Scientist: The target is a GSKIP domain-containing protein from Deinococcus, possibly just one domain of it: MAQLIPRYYAVNMNTARHFSDTRTEEGRVRFLLSDRCVQLVAEGPGWQHCSEHGSLHEATQLLAFLPQVPQQLYEESLHDLQRRLALERAA

The starting design is a 76-residue minibinder: SPYPLKKFYEENKEEFEGSPENAKKFVNNLIKAIRLLVETPEIAKKAIKVIDYFIKEMPNYKEQLEKLKEEVKKFL

Co-folded model of the target and the binder:
Amino acid sequence: MAQLIPRYYAVNMNTARHFSDTRTEEGRVRFLLSDRCVQLVAEGPGWQHCSEHGSLHEATQLLAFLPQVPQQLYEESLHDLQRRLALERAA
Amino acid sequence: SPYPLKKFYEENKEEFEGSPENAKKFVNNLIKAIRLLVETPEIAKKAIKVIDYFIKEMPNYKEQLEKLKEEVKKFL
Repeated sequence: MAQLIPRYYAVNMNTARHFSDTRTEEGRVRFLLSDRCVQLVAEGPGWQHCSEHGSLHEATQLLAFLPQVPQQLYEESLHDLQRRLALERAA
Repeated sequence: SPYPLKKFYEENKEEFEGSPENAKKFVNNLIKAIRLLVETPEIAKKAIKVIDYFIKEMPNYKEQLEKLKEEVKKFL
């Protein structure tokens, strides 16, 4: 989780970058990293959600709670997040 | 609120109290999220607080949540 280390190591990033970006036929879930926060952006037909969190674990737990997010989109989002975390650790 | 999950649950509680299917789906998905991301003692301590909150709020799922709590404690 190098990207979530406290402010000593934070790069001053004025634009959020996509940590994970999952798109299915049912909608889209994005985890965006910026300076010291994680932005969860989830959307689909007729609904959208945006929230900010101090950590990936908080954002991912909130995603689990969003009843508008279809199960397949949720599971693909977790799979993509897991894959990105594995790549970050290998780097 | 520094912990949006509790606030969001409280504001939408009726959807879960009125739908056992939604409550079950939420609990299963919460368990998956916590298992994926619990890697450090700091994350484990925060996860335990979330688990304890939902054991109180969703007593029908206490057995599943207590099992998860024991798994998370291994990271302390």

How does it sit on the target?

Colleague: The structures and outcomes here are all computed predictions, untested by experiment. The binder's first helix gathers Leu5, Phe8, Tyr9 and Phe16 around the target's Phe65, joined by Phe26 from the second helix. Further along that second helix, Ala33, Leu36 and Leu37 lie against a helical target surface that includes Thr60, Leu78 and Leu81. Binder Asn29 hydrogen-bonds to target Gln71, while binder Lys32 and Glu39 form salt bridges with target Glu75 and Arg89, respectively.

Scientist: What does L5F do to the binder?

Colleague: Predicted affinity is much lower. Leu5 nestles against the target's Gln61, Leu62 and Phe65, and the mutant has no reliable placement. An aromatic ring may be too bulky for that space.

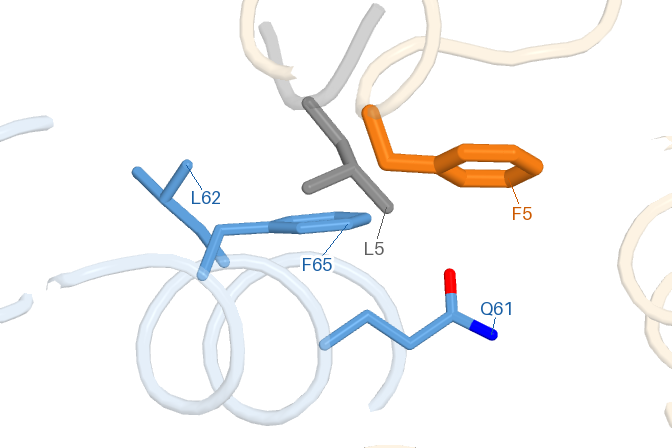
L5F beside target Gln61, Leu62 and Phe65, with the old side chain gray, the new one orange and target residues blue. Each close-up shows one of several predicted models, with close polar atoms joined by dashes; the discussion ignores those that don't recur across predictions.

Scientist: What about L36S/L37H, in the second helix?

Colleague: The pair is predicted to diminish binding. Leu36 covers target Leu78, Leu81 and Gln82, and Leu37 meets target Leu56, His57 and Thr60. Polar replacements probably sacrifice hydrophobic contact, but the mutant's pose is uncertain and neither change can be singled out.

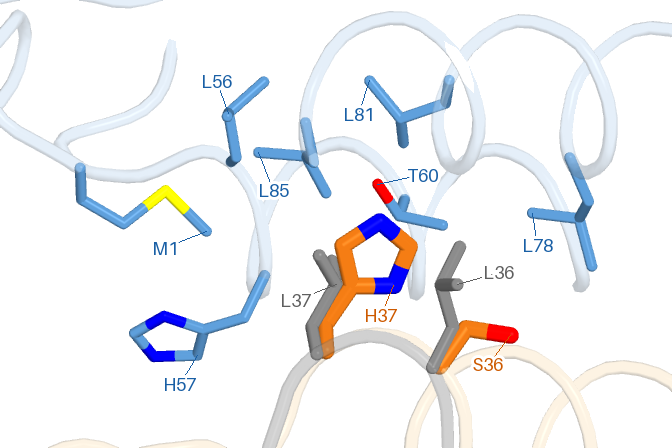
L36S/L37H laid onto the earlier pose, near target Leu56, His57, Thr60, Leu78 and Leu81.

Scientist: And A33L?

Colleague: It gives far lower predicted affinity. Ala33 sits against the target's Thr60, and no dependable arrangement emerges with leucine. I suspect the helices approach too closely to admit a larger side chain.

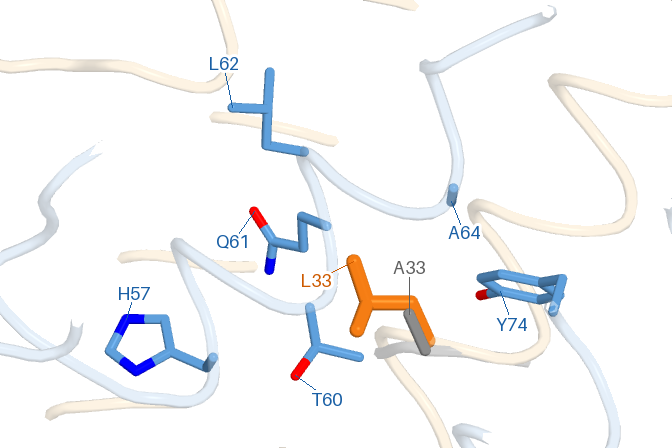
A33L overlaid on the earlier pose, among target His57, Thr60, Gln61 and Tyr74.

Scientist: How does K25L fare?

Colleague: It is predicted to diminish binding sharply. Lys25, in the second helix, only grazes target Val69, Pro70 and Gln71, and the mutant cannot be placed with confidence. Such light contacts don't explain the loss.

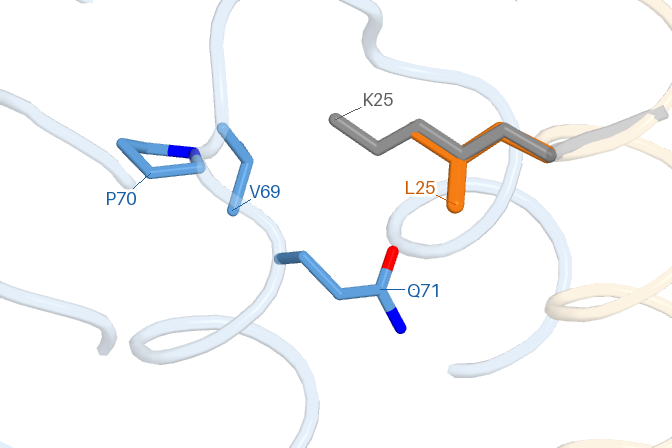
K25L superimposed on the earlier pose, beside target Val69, Pro70 and Gln71.

Scientist: What happens with the charge reversal E39K?

Colleague: Predicted affinity is lower. Glu39, in a binder loop, pairs with the target's Arg89. Lysine would presumably turn that attraction into repulsion, though its position is unresolved.

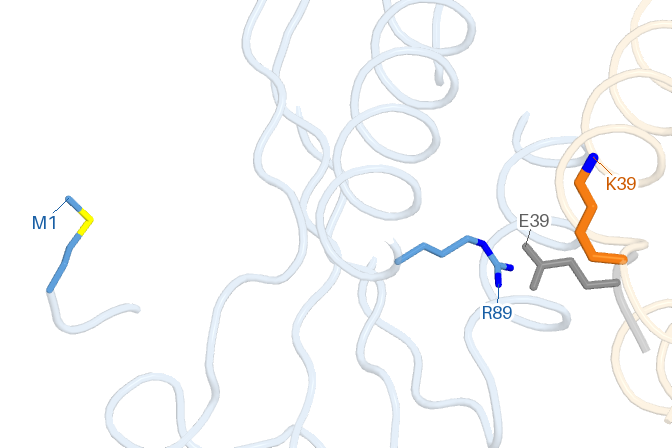
E39K with target Met1 and Arg89.

Scientist: And K46N, in the third helix?

Colleague: That is predicted to boost binding greatly, making this the best design so far, and Asn46 carries forward. Both lysine and asparagine merely brush the target's His57, so the contacts offer no explanation. Possibly a long, positive side chain is unwelcome there.

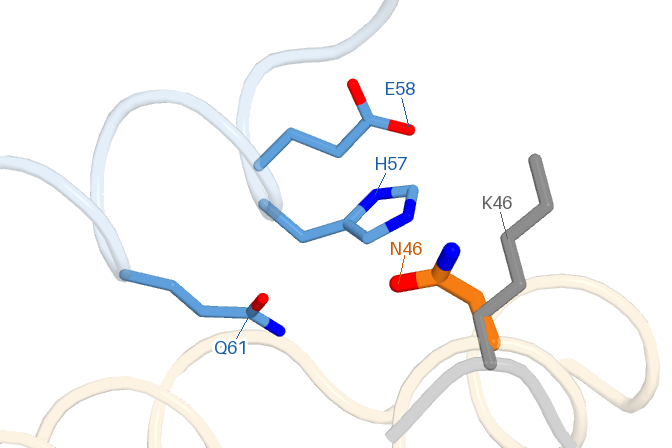
K46N near target His57, Glu58 and Gln61.

Scientist: On that background, what does L37R do?

Colleague: Predicted affinity is far lower. Leucine rests against target Leu56, His57 and Thr60, whereas the arginine mutant finds no convincing fit. Burying a charge in that partly hydrophobic patch is probably costly.

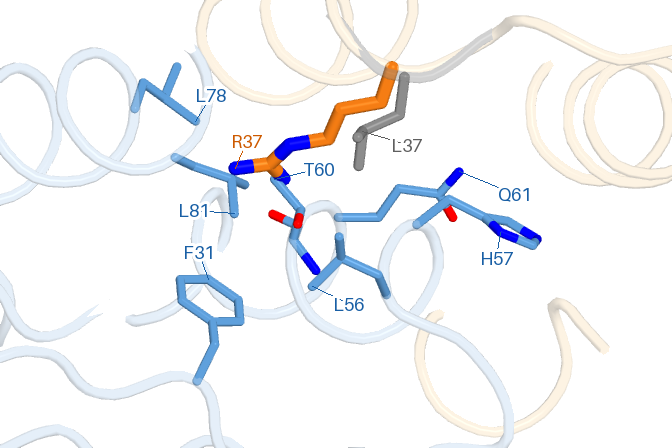
L37R laid onto the earlier pose, among target Leu56, His57, Thr60, Leu78 and Leu81.

Scientist: How about F16S/I43S?

Colleague: Together they are predicted to diminish binding severely. Phe16 leans on the target's Phe65, but Ser16 makes no lasting contact. In the third helix, Ser43 still meets target His57, as isoleucine does. The binder also shifts, and its Leu36 loses contact with target Leu85. The missing aromatic ring is a plausible cause, though it isn't isolated.

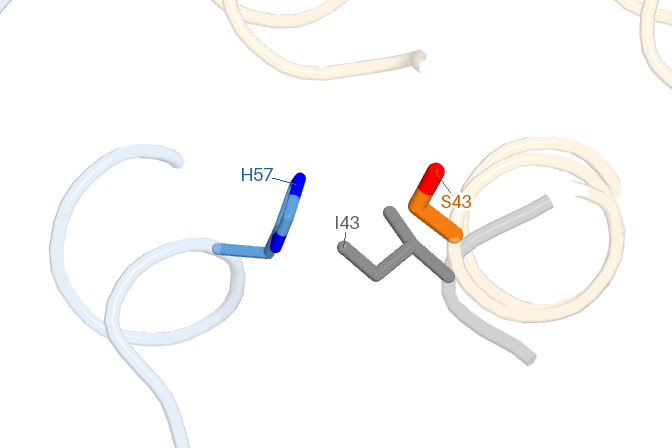
I43S, from F16S/I43S, beside target His57.

Scientist: What does L5F do with Asn46 present?

Colleague: Again, predicted affinity is much lower. Leucine's fit against target Gln61, Leu62 and Phe65 gives way to an uncertain pose. Seeing this on both backgrounds suggests that shape matters here as well as hydrophobicity.

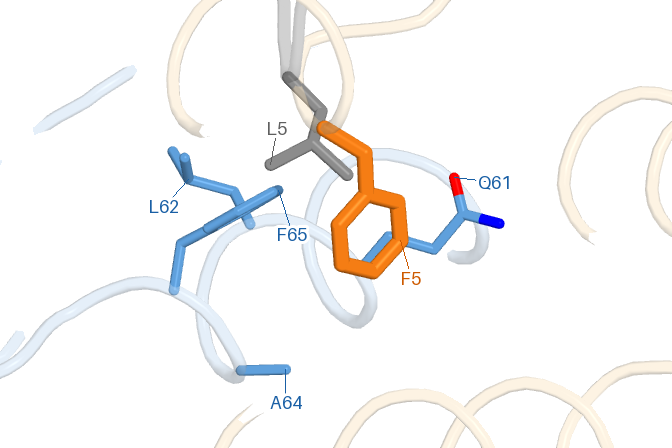
L5F amid target Gln61, Leu62, Ala64 and Phe65.

Scientist: And P4L/L36F?

Colleague: This mutant is predicted to diminish binding markedly. In the first helix, Pro4 skims target Glu58, while Leu4 skims Glu52 and His53 instead. Leu36 contacts target Leu81, Gln82 and Leu85 in the best design so far; Phe36 meets Leu78 and Gln82. Elsewhere, binder Phe26 gains target Ala64, and binder Leu37 loses target Leu56. The larger ring may disturb its neighbor, but replacing proline could also matter.

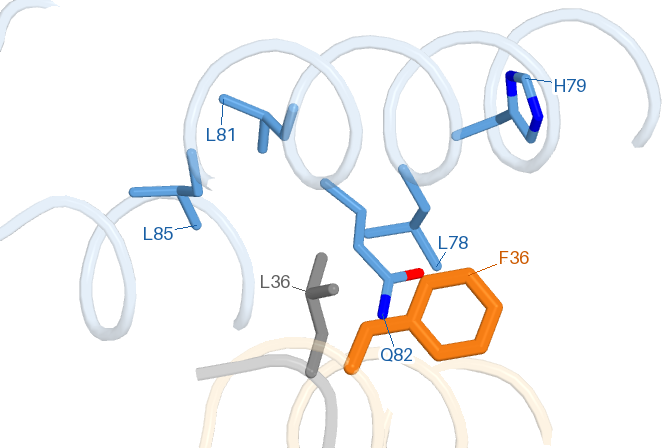
L36F, from P4L/L36F, with target Leu78, Leu81, Gln82 and Leu85.

Scientist: What comes of I43Q?

Colleague: Predicted affinity is about the same, so Ile43 stays. Glutamine keeps the contact with target His57 and adds a hydrogen bond, and a backbone hydrogen bond links binder Leu37 to that histidine. Meanwhile, binder Leu36 trades target Leu81 and Leu85 for Leu78. The gains and losses may cancel.

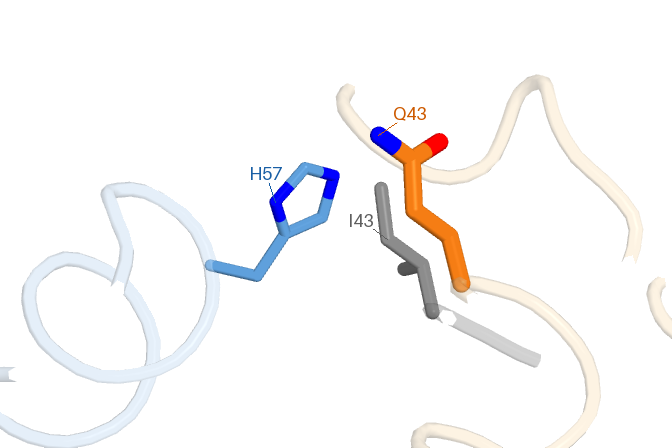
I43Q next to target His57.

Scientist: What about L37S/N46L?

Colleague: That combination has much lower predicted affinity, and no trustworthy pose. Serine is probably too small and polar to replace Leu37 against target Leu56, His57 and Thr60. Asn46 only lightly touches that histidine, but its replacement may contribute too.

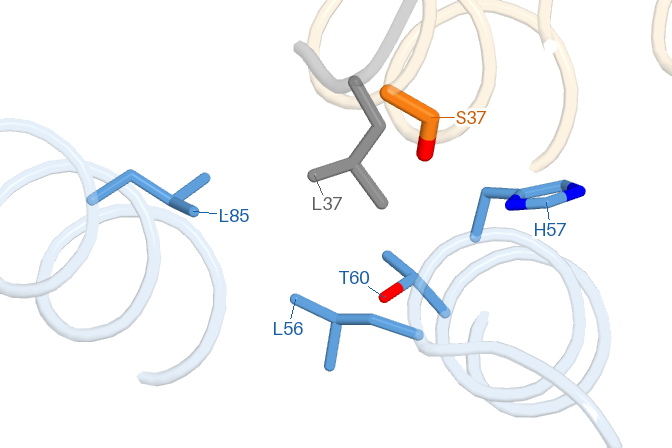
L37S, from L37S/N46L, overlaid on the earlier pose near target Leu56, His57 and Thr60.

Scientist: And K25E?

Colleague: It is predicted to diminish binding greatly. Lys25 makes glancing contact with target Val69 and Gln71, and the mutant's placement is unclear. Since leucine also fares badly, lysine's positive, hydrogen-bonding tip may matter more than those contacts suggest.

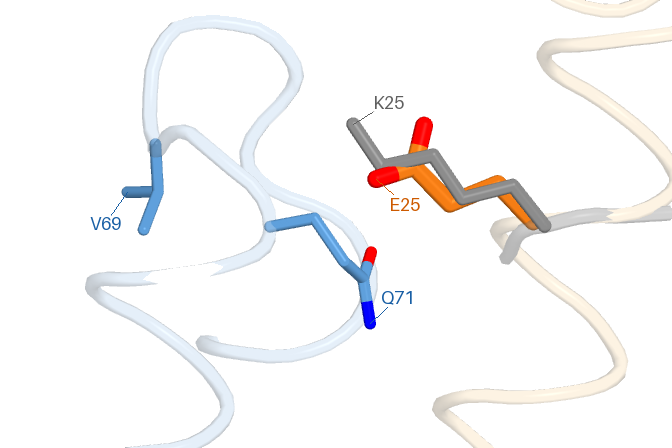
K25E superimposed on the earlier pose, beside target Val69 and Gln71.

Scientist: How does P4Q/N46I compare?

Colleague: Predicted affinity is far lower. Binder Pro4 and Asn46 only just reach target Glu58 and His57, respectively, and the mutant has no reliable arrangement. The contacts leave this unexplained.

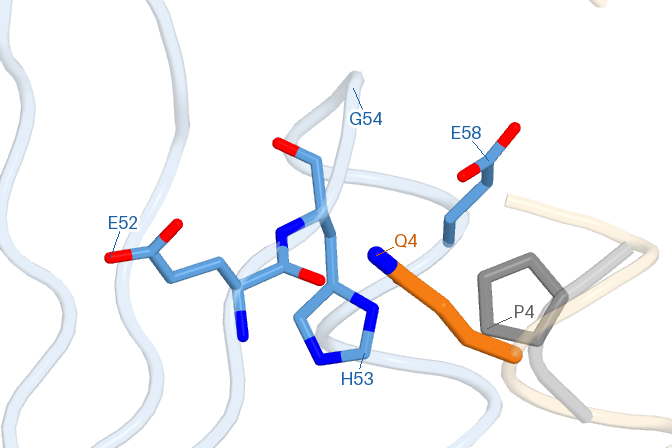
P4Q, from P4Q/N46I, laid onto the earlier pose near target Glu52, His53 and Glu58.

Scientist: What does N46E do?

Colleague: Predicted affinity is higher, so Glu46 becomes part of the best design so far. Like asparagine, it only brushes target His57. The progression from lysine through asparagine to glutamate suggests a preference for negative charge, although no salt bridge appears.

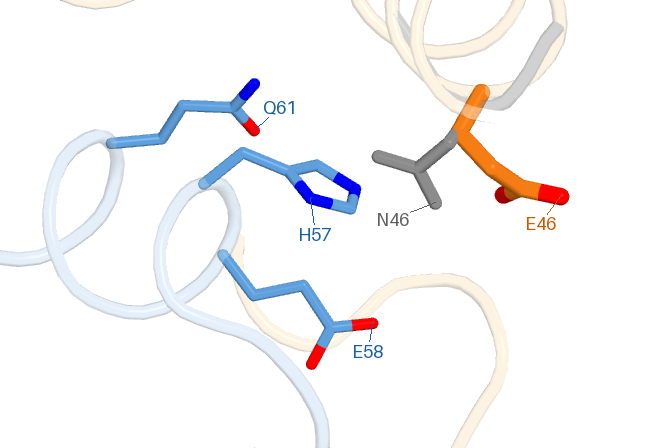
N46E near target His57, Glu58 and Gln61.

Scientist: And E15D/F26L?

Colleague: Those changes are predicted to diminish binding. Glu15, in the first helix, grazes target Pro67, while the shorter aspartate holds no consistent contact. Leu26 meets target Phe65 as Phe26 does, but binder Phe16 loses its contact with that ring. Looser packing around Phe65 might be responsible, through either change.

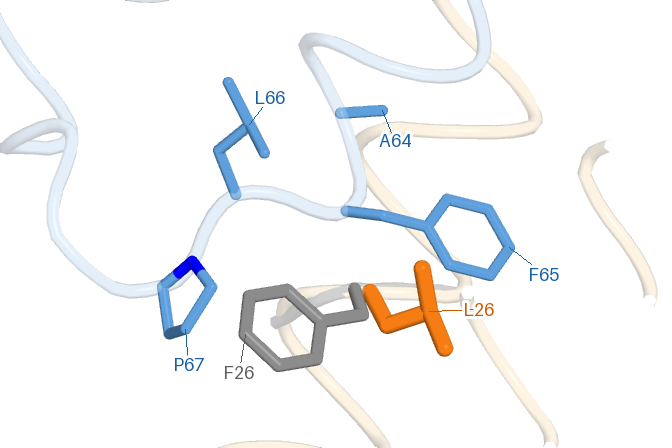
F26L, from E15D/F26L, with target Ala64, Phe65, Leu66 and Pro67.

Scientist: How about F8Y/F26A?

Colleague: The pair is predicted to boost binding, and both changes carry forward. Tyr8 keeps phenylalanine's contacts with target Leu62, Phe65 and Leu66, and Ala26 still reaches Phe65. Binder Phe16 now also rests on target Pro67. A smaller residue at 26 may let its neighbors settle, or the tyrosine may help; the credit can't be divided.

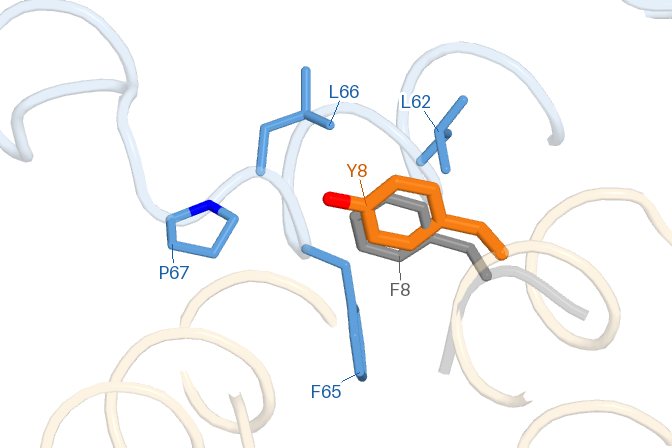
F8Y, from F8Y/F26A, with target Leu62, Phe65, Leu66 and Pro67.

Scientist: What happens with A33L/E39R?

Colleague: Predicted affinity is much lower. Ala33's fit against target Thr60 and Glu39's salt bridge to target Arg89 give way to an unresolved pose. Crowding and charge repulsion are both plausible, consistent with the single changes at these positions.

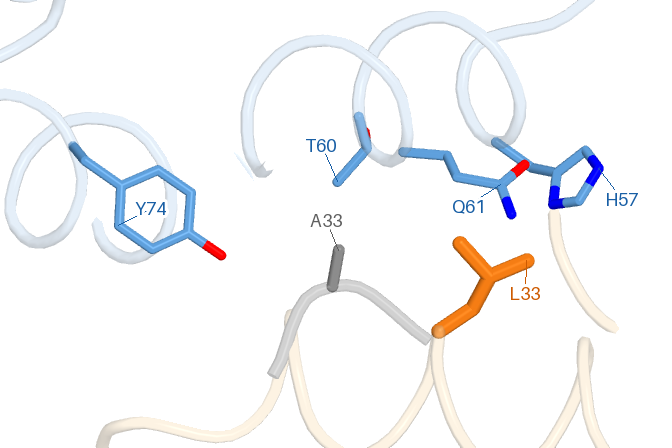
A33L, from A33L/E39R, among target His57, Thr60, Gln61 and Tyr74.

Scientist: Which design comes out best overall?

Colleague: The one carrying F8Y/F26A/K46E, with far higher predicted affinity than the start and a confidently modelled interface: SPYPLKKYYEENKEEFEGSPENAKKAVNNLIKAIRLLVETPEIAKEAIKVIDYFIKEMPNYKEQLEKLKEEVKKFL

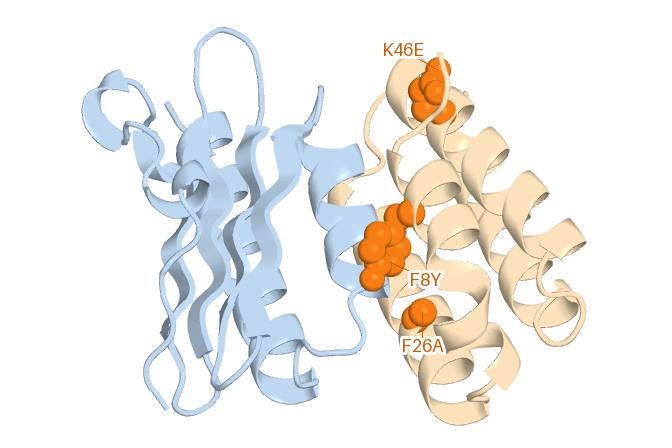
The whole final complex, with the target pale blue, the binder pale orange and side chains that differ from the start as orange spheres.

Scientist: So what does this target want from a binder?

Colleague: The predictions favor a hydrophobic cradle for the target's Phe65, with leucine at binder position 5 and aromatic rings at 8, 9 and 16. Alanine suffices at 26, at least alongside Tyr8. They also favor a small residue at 33 against target Thr60, and leucines at 36 and 37 against the target's helices.

Among polar residues, they favor binder Glu39 opposite target Arg89, glutamate at 46, and Lys25, which in the final model hydrogen-bonds to the backbone of target Pro67 and Val69. Binder Asn29 and Lys32 keep their polar links to target Gln71 and Glu75, though, like Tyr9, they are never varied.

The predictions argue against extra bulk at 5 or 33, positive charge at 37, 39 or 46, and replacing Lys25. Less certainly, because the evidence comes from paired changes, they also disfavor small polar side chains at 16, 36 and 37.